# Designing a minibinder for NrdI

The target is the class Ib ribonucleoside-diphosphate reductase assembly flavoprotein NrdI.

Target sequence: MLIVYASRTGNVGLFARRLPYPTLKLTTELRVDEPYILVTYTDKIGEVPAKTRAFLTHNNEYLRGVAASGNRNFGPAYALAADQISNQYGVPIVCKFELAGTPTDIQKFTEGVSALVTNV

Starting binder: SLSEKLREFIEYMPEKIELFVEDVKDLIEDKAEKAKNNPEEREKAKEEIIEEIPERISDNMEEFKDKLEEFLEEILQ

Co-folded model of the target and the binder:
Amino acid sequence: MLIVYASRTGNVGLFARRLPYPTLKLTTELRVDEPYILVTYTDKIGEVPAKTRAFLTHNNEYLRGVAASGNRNFGPAYALAADQISNQYGVPIVCKFELAGTPTDIQKFTEGVSALVTNV
Amino acid sequence: SLSEKLREFIEYMPEKIELFVEDVKDLIEDKAEKAKNNPEEREKAKEEIIEEIPERISDNMEEFKDKLEEFLEEILQ
């Protein structure tokens, strides 16, 4: 399973670095022609980053799931980028995490990816 | 153990900074590309970079503070 990630302060990059999957850093010019999971940060209070939105406009065909980092201090807005993408493109949320995530977050992510692979 | 938790915290910082520098580089390159042929967009890109980079630095410092608090809670309880 391919992982495509967007990073702002290095947190998502660190999370992706610890995953047992091939990873690509998101650019607006990137085109993906295989099944992938998106890992993004949440911008401001609950927003999907502009770069992530632009990428998904052209790359939603092979999107299979989404994970997002967030800040628990935003309460209900915690990692809402994942919810917005899931609702817009009809894909499951694989994981929500804080900062660069924990070993438990990595495990939740890999288990979620496993579940998706068995449905393909 | 305390020494394992300290090592994890100490290793977190340089890796995060490395990746943060790459994220800042990507931001600058992206803004510069969009502005290369238009003086108005060039001035706008400068303003956005001047506002955005300090915000990202501030957020990064807060994230290091949060990580430190997690570490201290684990060892001081």

All structures and binding effects described here are computed, not measured.

## Design 1

Problem: In the starting binder, our baseline, E15 rests on the target's L14, K16 hydrogen-bonds to its T9 backbone and N11, and D26 forms a salt bridge with its K25. True or false: E15Q+K16R+D26N would boost affinity.

Solution: False; predicted affinity drops sharply, and no reliable pose emerges. Removing two acids beside a basic target surface may be the cost.

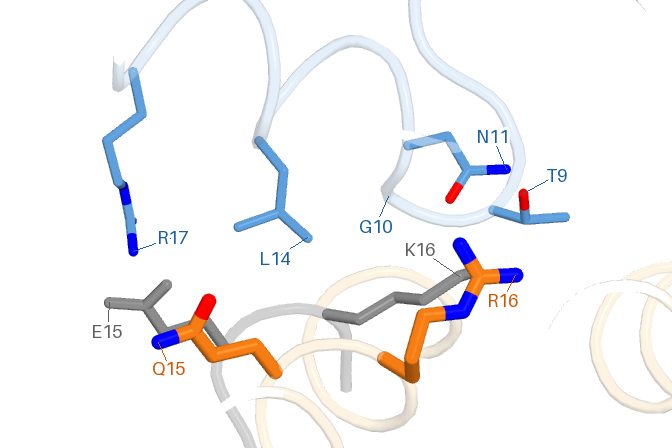
K16R and E15Q on the baseline's pose near target T9, N11 and L14, with old side chains gray, new ones orange and target residues blue. In every panel, a dashed line is a polar contact in that particular model; only those that persist from model to model count as bonds in the text.

## Design 2

Problem: Binder K16 bonds to target T9 and N11, as does E63, which also meets L99. D66 only grazes that leucine. What's the verdict on K16V+E63D+D66I?

Solution: Favourable: predicted binding improves, making this the baseline. V16 packs against target G10, I66 covers L99, and D63 keeps both hydrogen bonds. Added nonpolar contact probably helps, though no single swap can be credited.

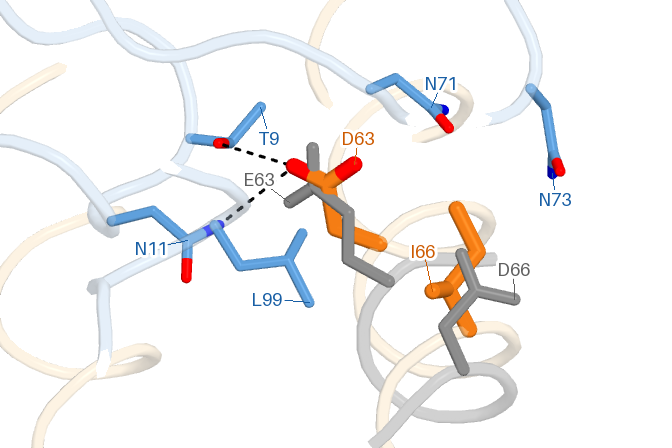
E63D and D66I near target T9, N11 and L99.

## Design 3

Problem: Binder D23 hydrogen-bonds to the target's S7 and the backbone of R8 and G10, and pairs with its K25. E62 makes no lasting contact. If we introduced D23E+E62N, should we expect improvement?

Solution: Yes, improvement is expected, and both swaps join the baseline. E23 still reaches target S7 and K25 but gives up the hydrogen bonds, so the contacts don't readily explain the gain.

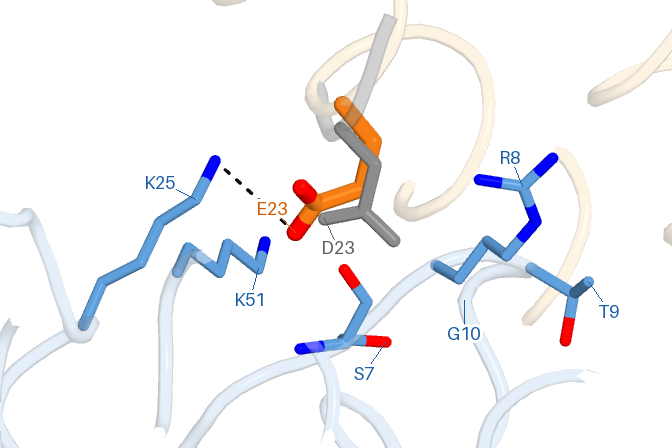
D23E beside target S7, R8, G10 and K25.

## Design 4

Problem: Binder E18 pairs with target R17, L19 nestles against G10, G13, L14 and R17, and R56 sits near the like-charged R8. True or false: E18Q+L19F+R56Q would raise affinity.

Solution: False; modelled affinity falls. F19 keeps leucine's partners and Q56 bonds to target R8's backbone, but binder positions 15 and 18 both lose their bridges to R17, which may outweigh that.

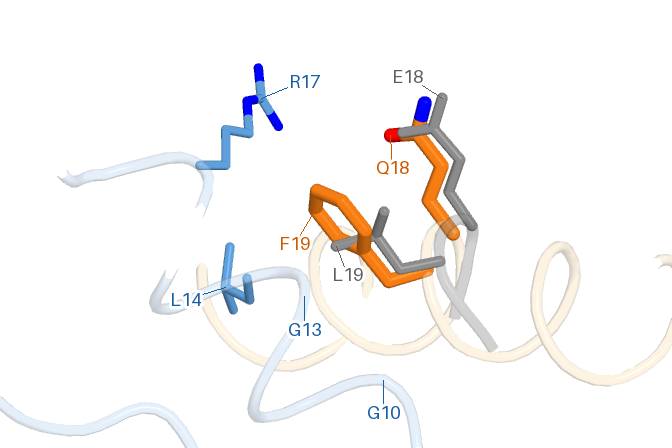
L19F and E18Q near target G13, L14 and R17.

## Design 5

Problem: Binder L19 covers the target's G10–R17 patch, F20 leans on its T9, and E55 skims its R8. What's the verdict on L19Y+F20L+E55Q?

Solution: Unfavourable, with much weaker predicted binding and an uncertain pose. Tyrosine's hydroxyl may fit the nonpolar patch poorly, and leucine may cover target T9 less well.

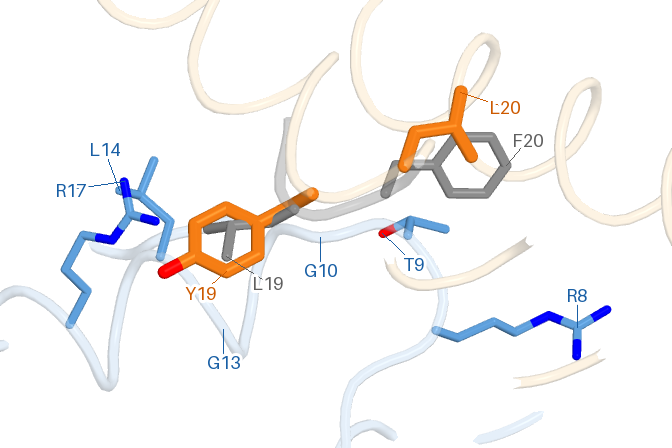
L19Y and F20L on the baseline's pose, near target T9, G10 and L14.

## Design 6

Problem: Binder Y12 hydrogen-bonds to target N11 and lies against L14, while K67 rests on target L99. Should we expect Y12F+K67L to improve the binder?

Solution: No, expect a steep decline, with no dependable pose. Phenylalanine lacks the hydroxyl that can bond to target N11, a plausible cause, though K67L may contribute.

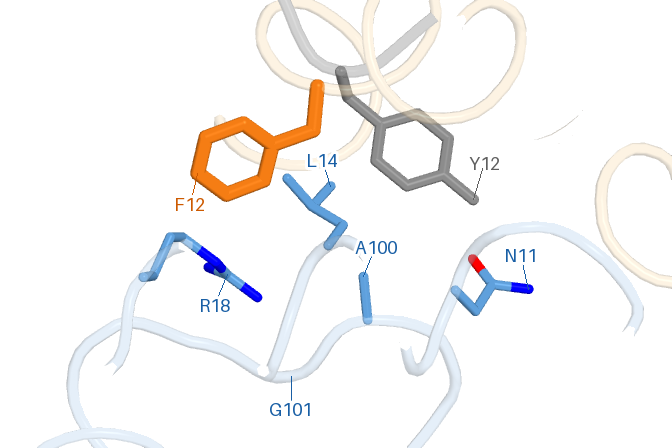
Y12F near target N11 and L14.

## Design 7

Problem: Binder D26 pairs with target K25, and R56 faces target R8. True or false: D26V+R56W would strengthen binding.

Solution: False; computed affinity plunges, and the binder cannot be placed with confidence. Valine cannot form the salt bridge, and tryptophan may crowd the target's R8 loop.

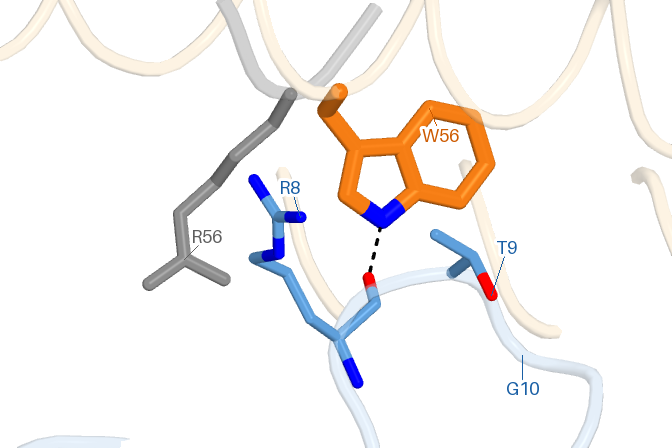
R56W near target R8, T9 and G10.

## Design 8

Problem: Binder E15 touches target L14 and bridges to R17 and R18; E18 also pairs with R17. What's the verdict on E15W+E18K?

Solution: Unfavourable: predicted binding weakens. W15 lies against target L14 and R17, while K18 finds no stable partner. The packing apparently cannot replace charge pairing with the arginines.

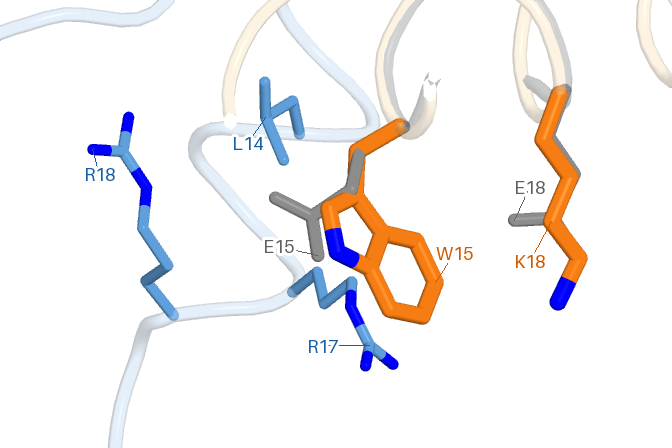
E15W and E18K near target L14, R17 and R18.

## Design 9

Problem: Binder E11 and E33 have no regular target partners, and E55 brushes target R8. If we introduced E11Q+E33K+E55S, should we expect improvement?

Solution: No, expect a decline. S55 gains a hydrogen bond to target R8 and the other two stay unengaged, but binder E15 loses its bridge to R17. A less negative binder may suit this basic surface less well.

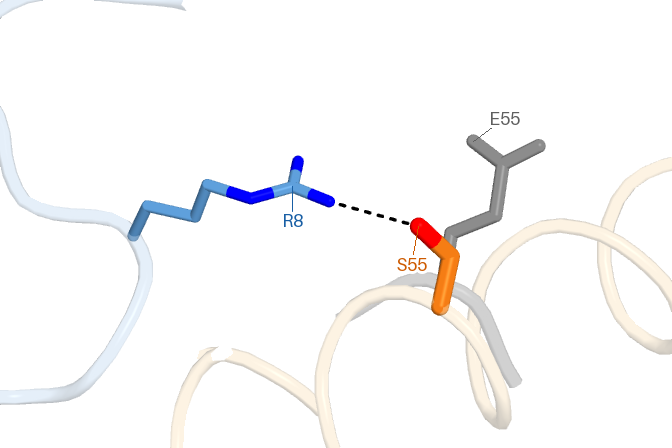
E55S beside target R8.

## Design 10

Problem: Binder Y12 engages target N11 and L14, while E15 and E18 pair with the target's R17, and E15 with its R18 too. True or false: Y12K+E15Q+E18D would boost affinity.

Solution: False; predicted affinity falls steeply, leaving the pose unresolved. Losing a ring and an acid, and adding positive charge near arginines, could all contribute.

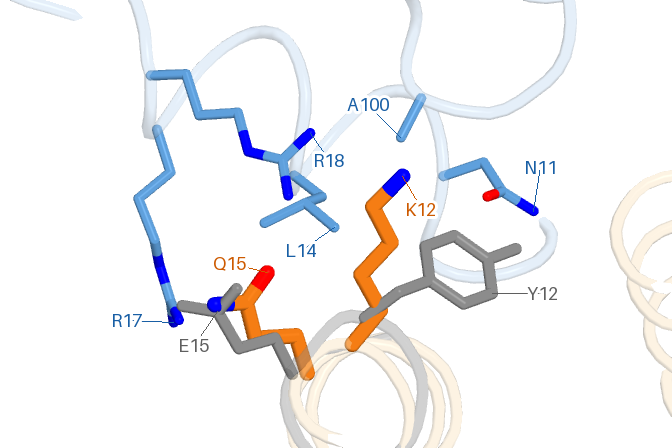
Y12K and E15Q on the baseline's pose, near target N11, L14, R17 and R18.

## Design 11

Problem: Binder V16 contacts target G10, N11 and L14, L19 spans the G10–R17 patch, and F20 meets T9. What's the verdict on V16I+L19A+F20L?

Solution: Unfavourable, with far weaker modelled binding. I16 loses target L14, A19 reaches only G10, and L20 hardly meets T9. The nonpolar centre of the interface probably becomes underfilled.

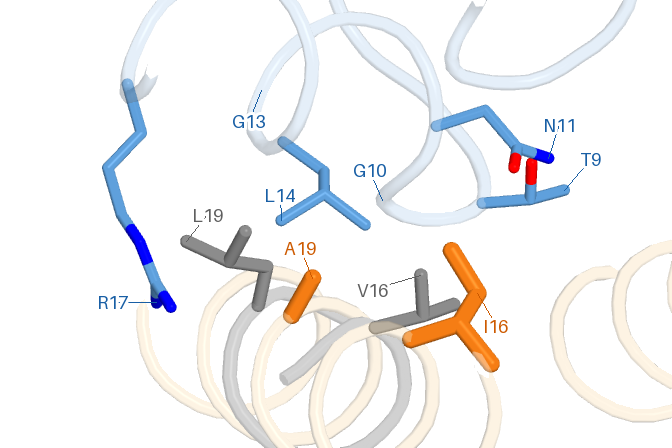
V16I and L19A near target G10, N11 and L14.

## Design 12

Problem: Binder E15 and L19 both touch target L14 and R17, with E15 also bridging to R18 and L19 covering G10 and G13. Should we expect E15L+L19A to help?

Solution: No, a decline is expected. L15 keeps target L14 but neither salt bridge, and A19 again reaches only G10. Both losses likely matter.

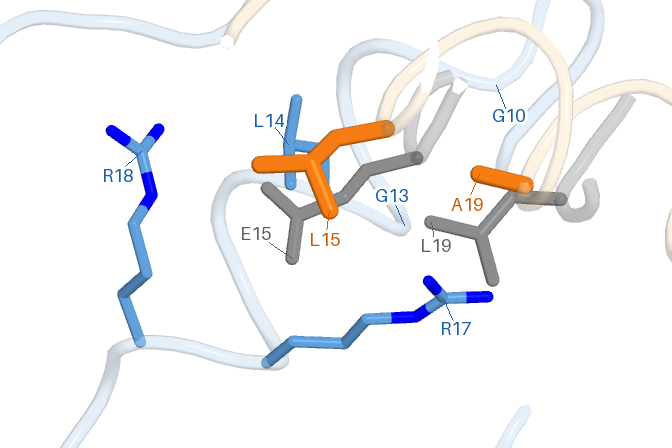
L19A and E15L near target G10, L14, R17 and R18.

## Design 13

Problem: Binder Y12 bonds to target N11, E15 to R17 and R18, and N60 to the T9 backbone. True or false: Y12I+E15D+N60R would raise affinity.

Solution: False; computed affinity drops heavily, without a trustworthy pose. Isoleucine cannot replace tyrosine's hydrogen bond, aspartate has less reach, and R60 may be repelled by target R8.

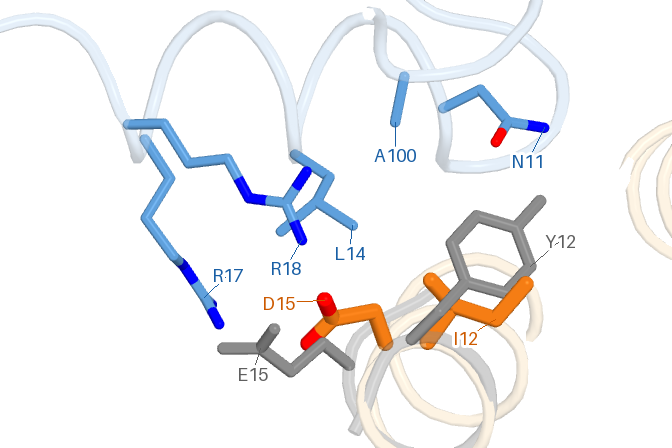
E15D and Y12I on the baseline's pose, near target N11, L14 and R17.

## Design 14

Problem: Binder D59 pairs with target R8, I66 lightly touches N71 and L99, and E70 sits near the like-charged E98. What's the verdict on D59E+I66V+E70Q?

Solution: Unfavourable, with weaker predicted binding. Yet E59 keeps its bridge, V66 meets target L99, and Q70 hydrogen-bonds to E98. The cause may lie in losses elsewhere, such as binder K34's bridge to target E29.

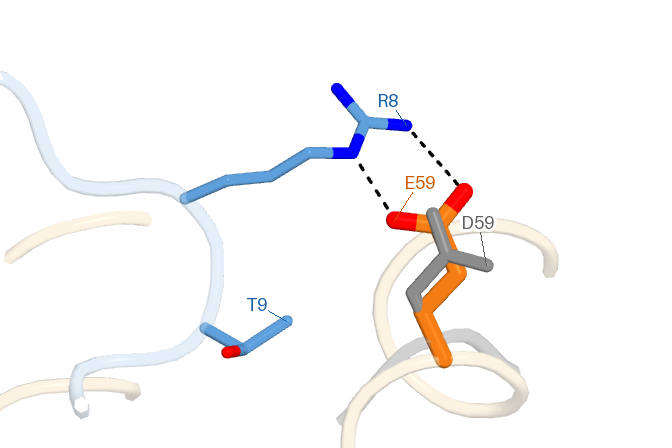
D59E beside target R8 and T9.

## Design 15

Problem: Binder L19 fills the target's G10–R17 patch, and N60 rests on target T9, bonding to its backbone. If we introduced L19F+N60Y, should we expect improvement?

Solution: No, expect no meaningful change; the baseline stays. F19 keeps the same partners, and Y60 rests on target T9 without the bond. Binder E23 gains hydrogen bonds but loses target K25, so the effects may cancel.

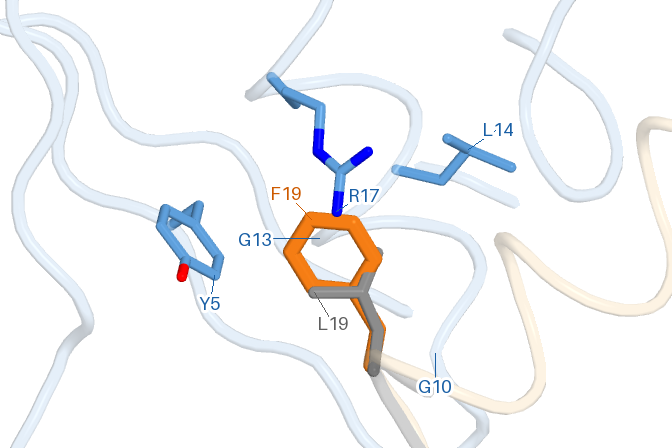
L19F near target G10, G13, L14 and R17.

## Design 16

Problem: Binder R56 faces target R8, N60 bonds to the T9 backbone, and I66 grazes N71 and L99. True or false: R56M+N60Y+I66S would boost affinity.

Solution: True, predicted affinity rises, and this becomes the baseline. M56 packs along target R8, Y60 lies on T9, and S66 makes only glancing contact. Trading repulsion for packing at 56 plausibly helps, though Q56 and W56 also removed that charge in designs that declined.

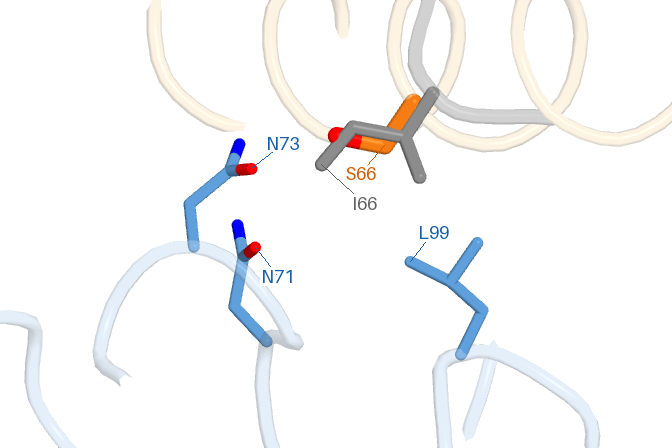
I66S near target N71, N73 and L99.

## Design 17

Problem: Binder L19 sits on target G10, G13, L14 and R17, and K67 on target L99. What's the verdict on L19F+K67S?

Solution: Unfavourable: modelled binding weakens. F19 again keeps its partners, while S67 scarcely reaches target L99. Since L19F also appeared in a neutral design, losing lysine's long chain is the likelier cause.

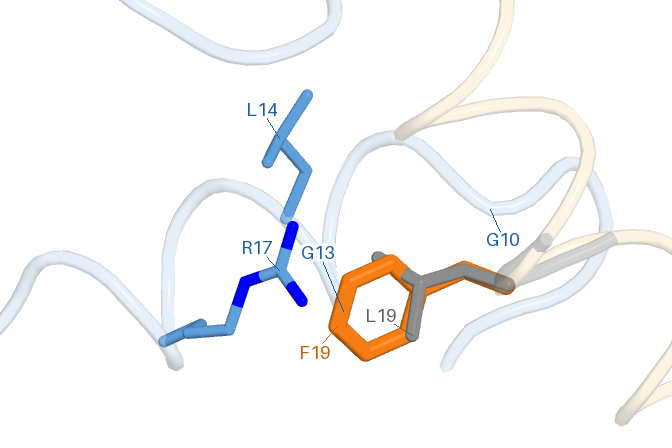
L19F against target G10, G13, L14 and R17.

## Design 18

Problem: Binder E18 pairs with target R17, E22 skims K25, and E23 bridges to K25 while touching S7 and R8. Should we expect E18M+E22Q+E23V to improve matters?

Solution: No, expect a large decline, with no convincing pose. Stripping three acids from a helix facing basic target residues probably costs too much attraction.

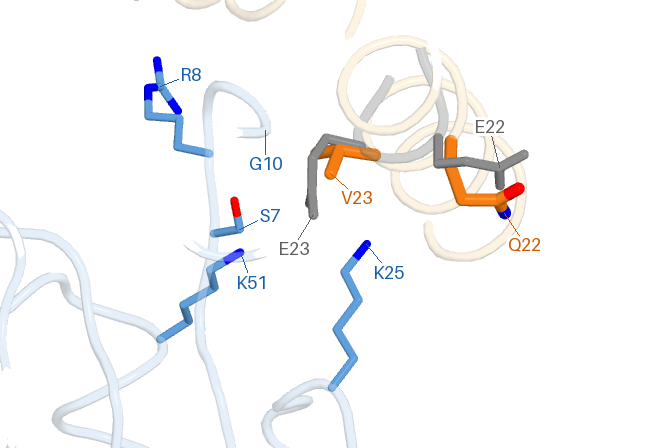
E23V and E22Q on the baseline's pose, near target S7, R8 and K25.

## Design 19

Problem: Binder E23 contacts target S7, R8 and K25. E55 barely reaches target R8 and K44, and S66 brushes N71, N73 and L99. True or false: E23Q+E55D+S66N would strengthen binding.

Solution: False; predicted affinity falls sharply. N66 hydrogen-bonds to target N71 and N73, and D55 remains marginal, but Q23 now lies on G10 and L14. This suggests that the binder shifts without its charge anchor at 23.

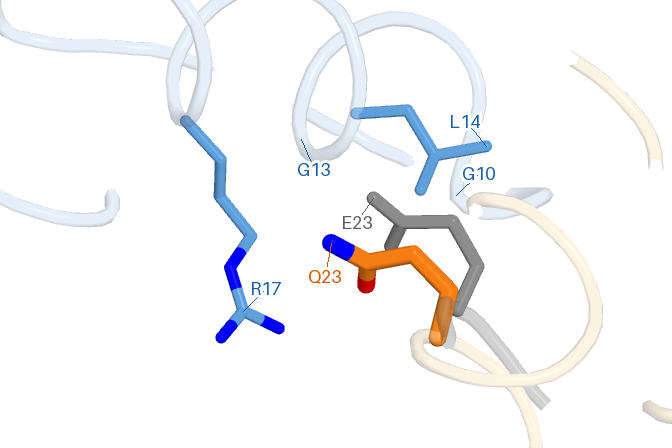
E23Q near target G10 and L14, with the old binder laid onto the new pose.

## What NrdI wants from a binder

Design 16 is the best overall, predicted to bind far better than the start, with a confidently modelled interface. It carries K16V+D23E+R56M+N60Y+E62N+E63D+D66S.

Final binder: SLSEKLREFIEYMPEVIELFVEEVKDLIEDKAEKAKNNPEEREKAKEEIIEEIPEMISDYMNDFKSKLEEFLEEILQ

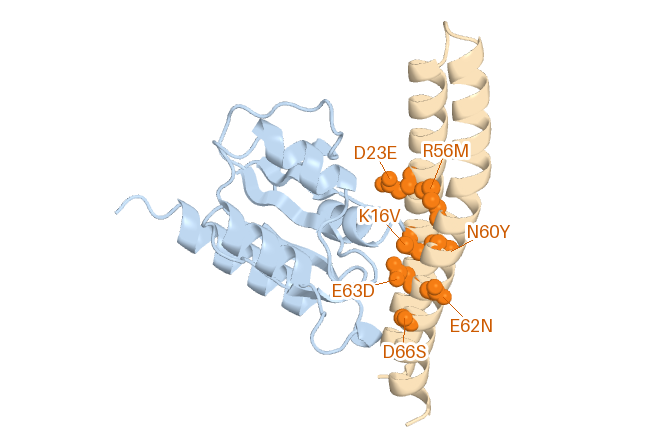
The final complex, with the target pale blue, the binder pale orange and side chains that differ from the start as orange spheres.

Swaps always came in groups, so preferences at single positions are inferences. On the binder's first helix, the predictions favor a nonpolar centre of V16, L19 and F20 over target T9 to L14, with Y12 bonding to N11. Acids surround it: E15 and E18 for the target's R17, E15 also for its R18, and E23 and D26 for its K25.

On the second helix, they favor E52 and D59 pairing with target R8 and M56 packing along it, Y60 on T9, D63 bonding to T9 and N11, and the long K67 side chain over L99. Binder position 66 accepts either isoleucine or serine.

The predictions argue against neutralizing the first helix's acids, replacing Y12, or shrinking the side chains at 19, 20 and 67. Extra hydrogen bonds at the edges do not appear to repay those losses.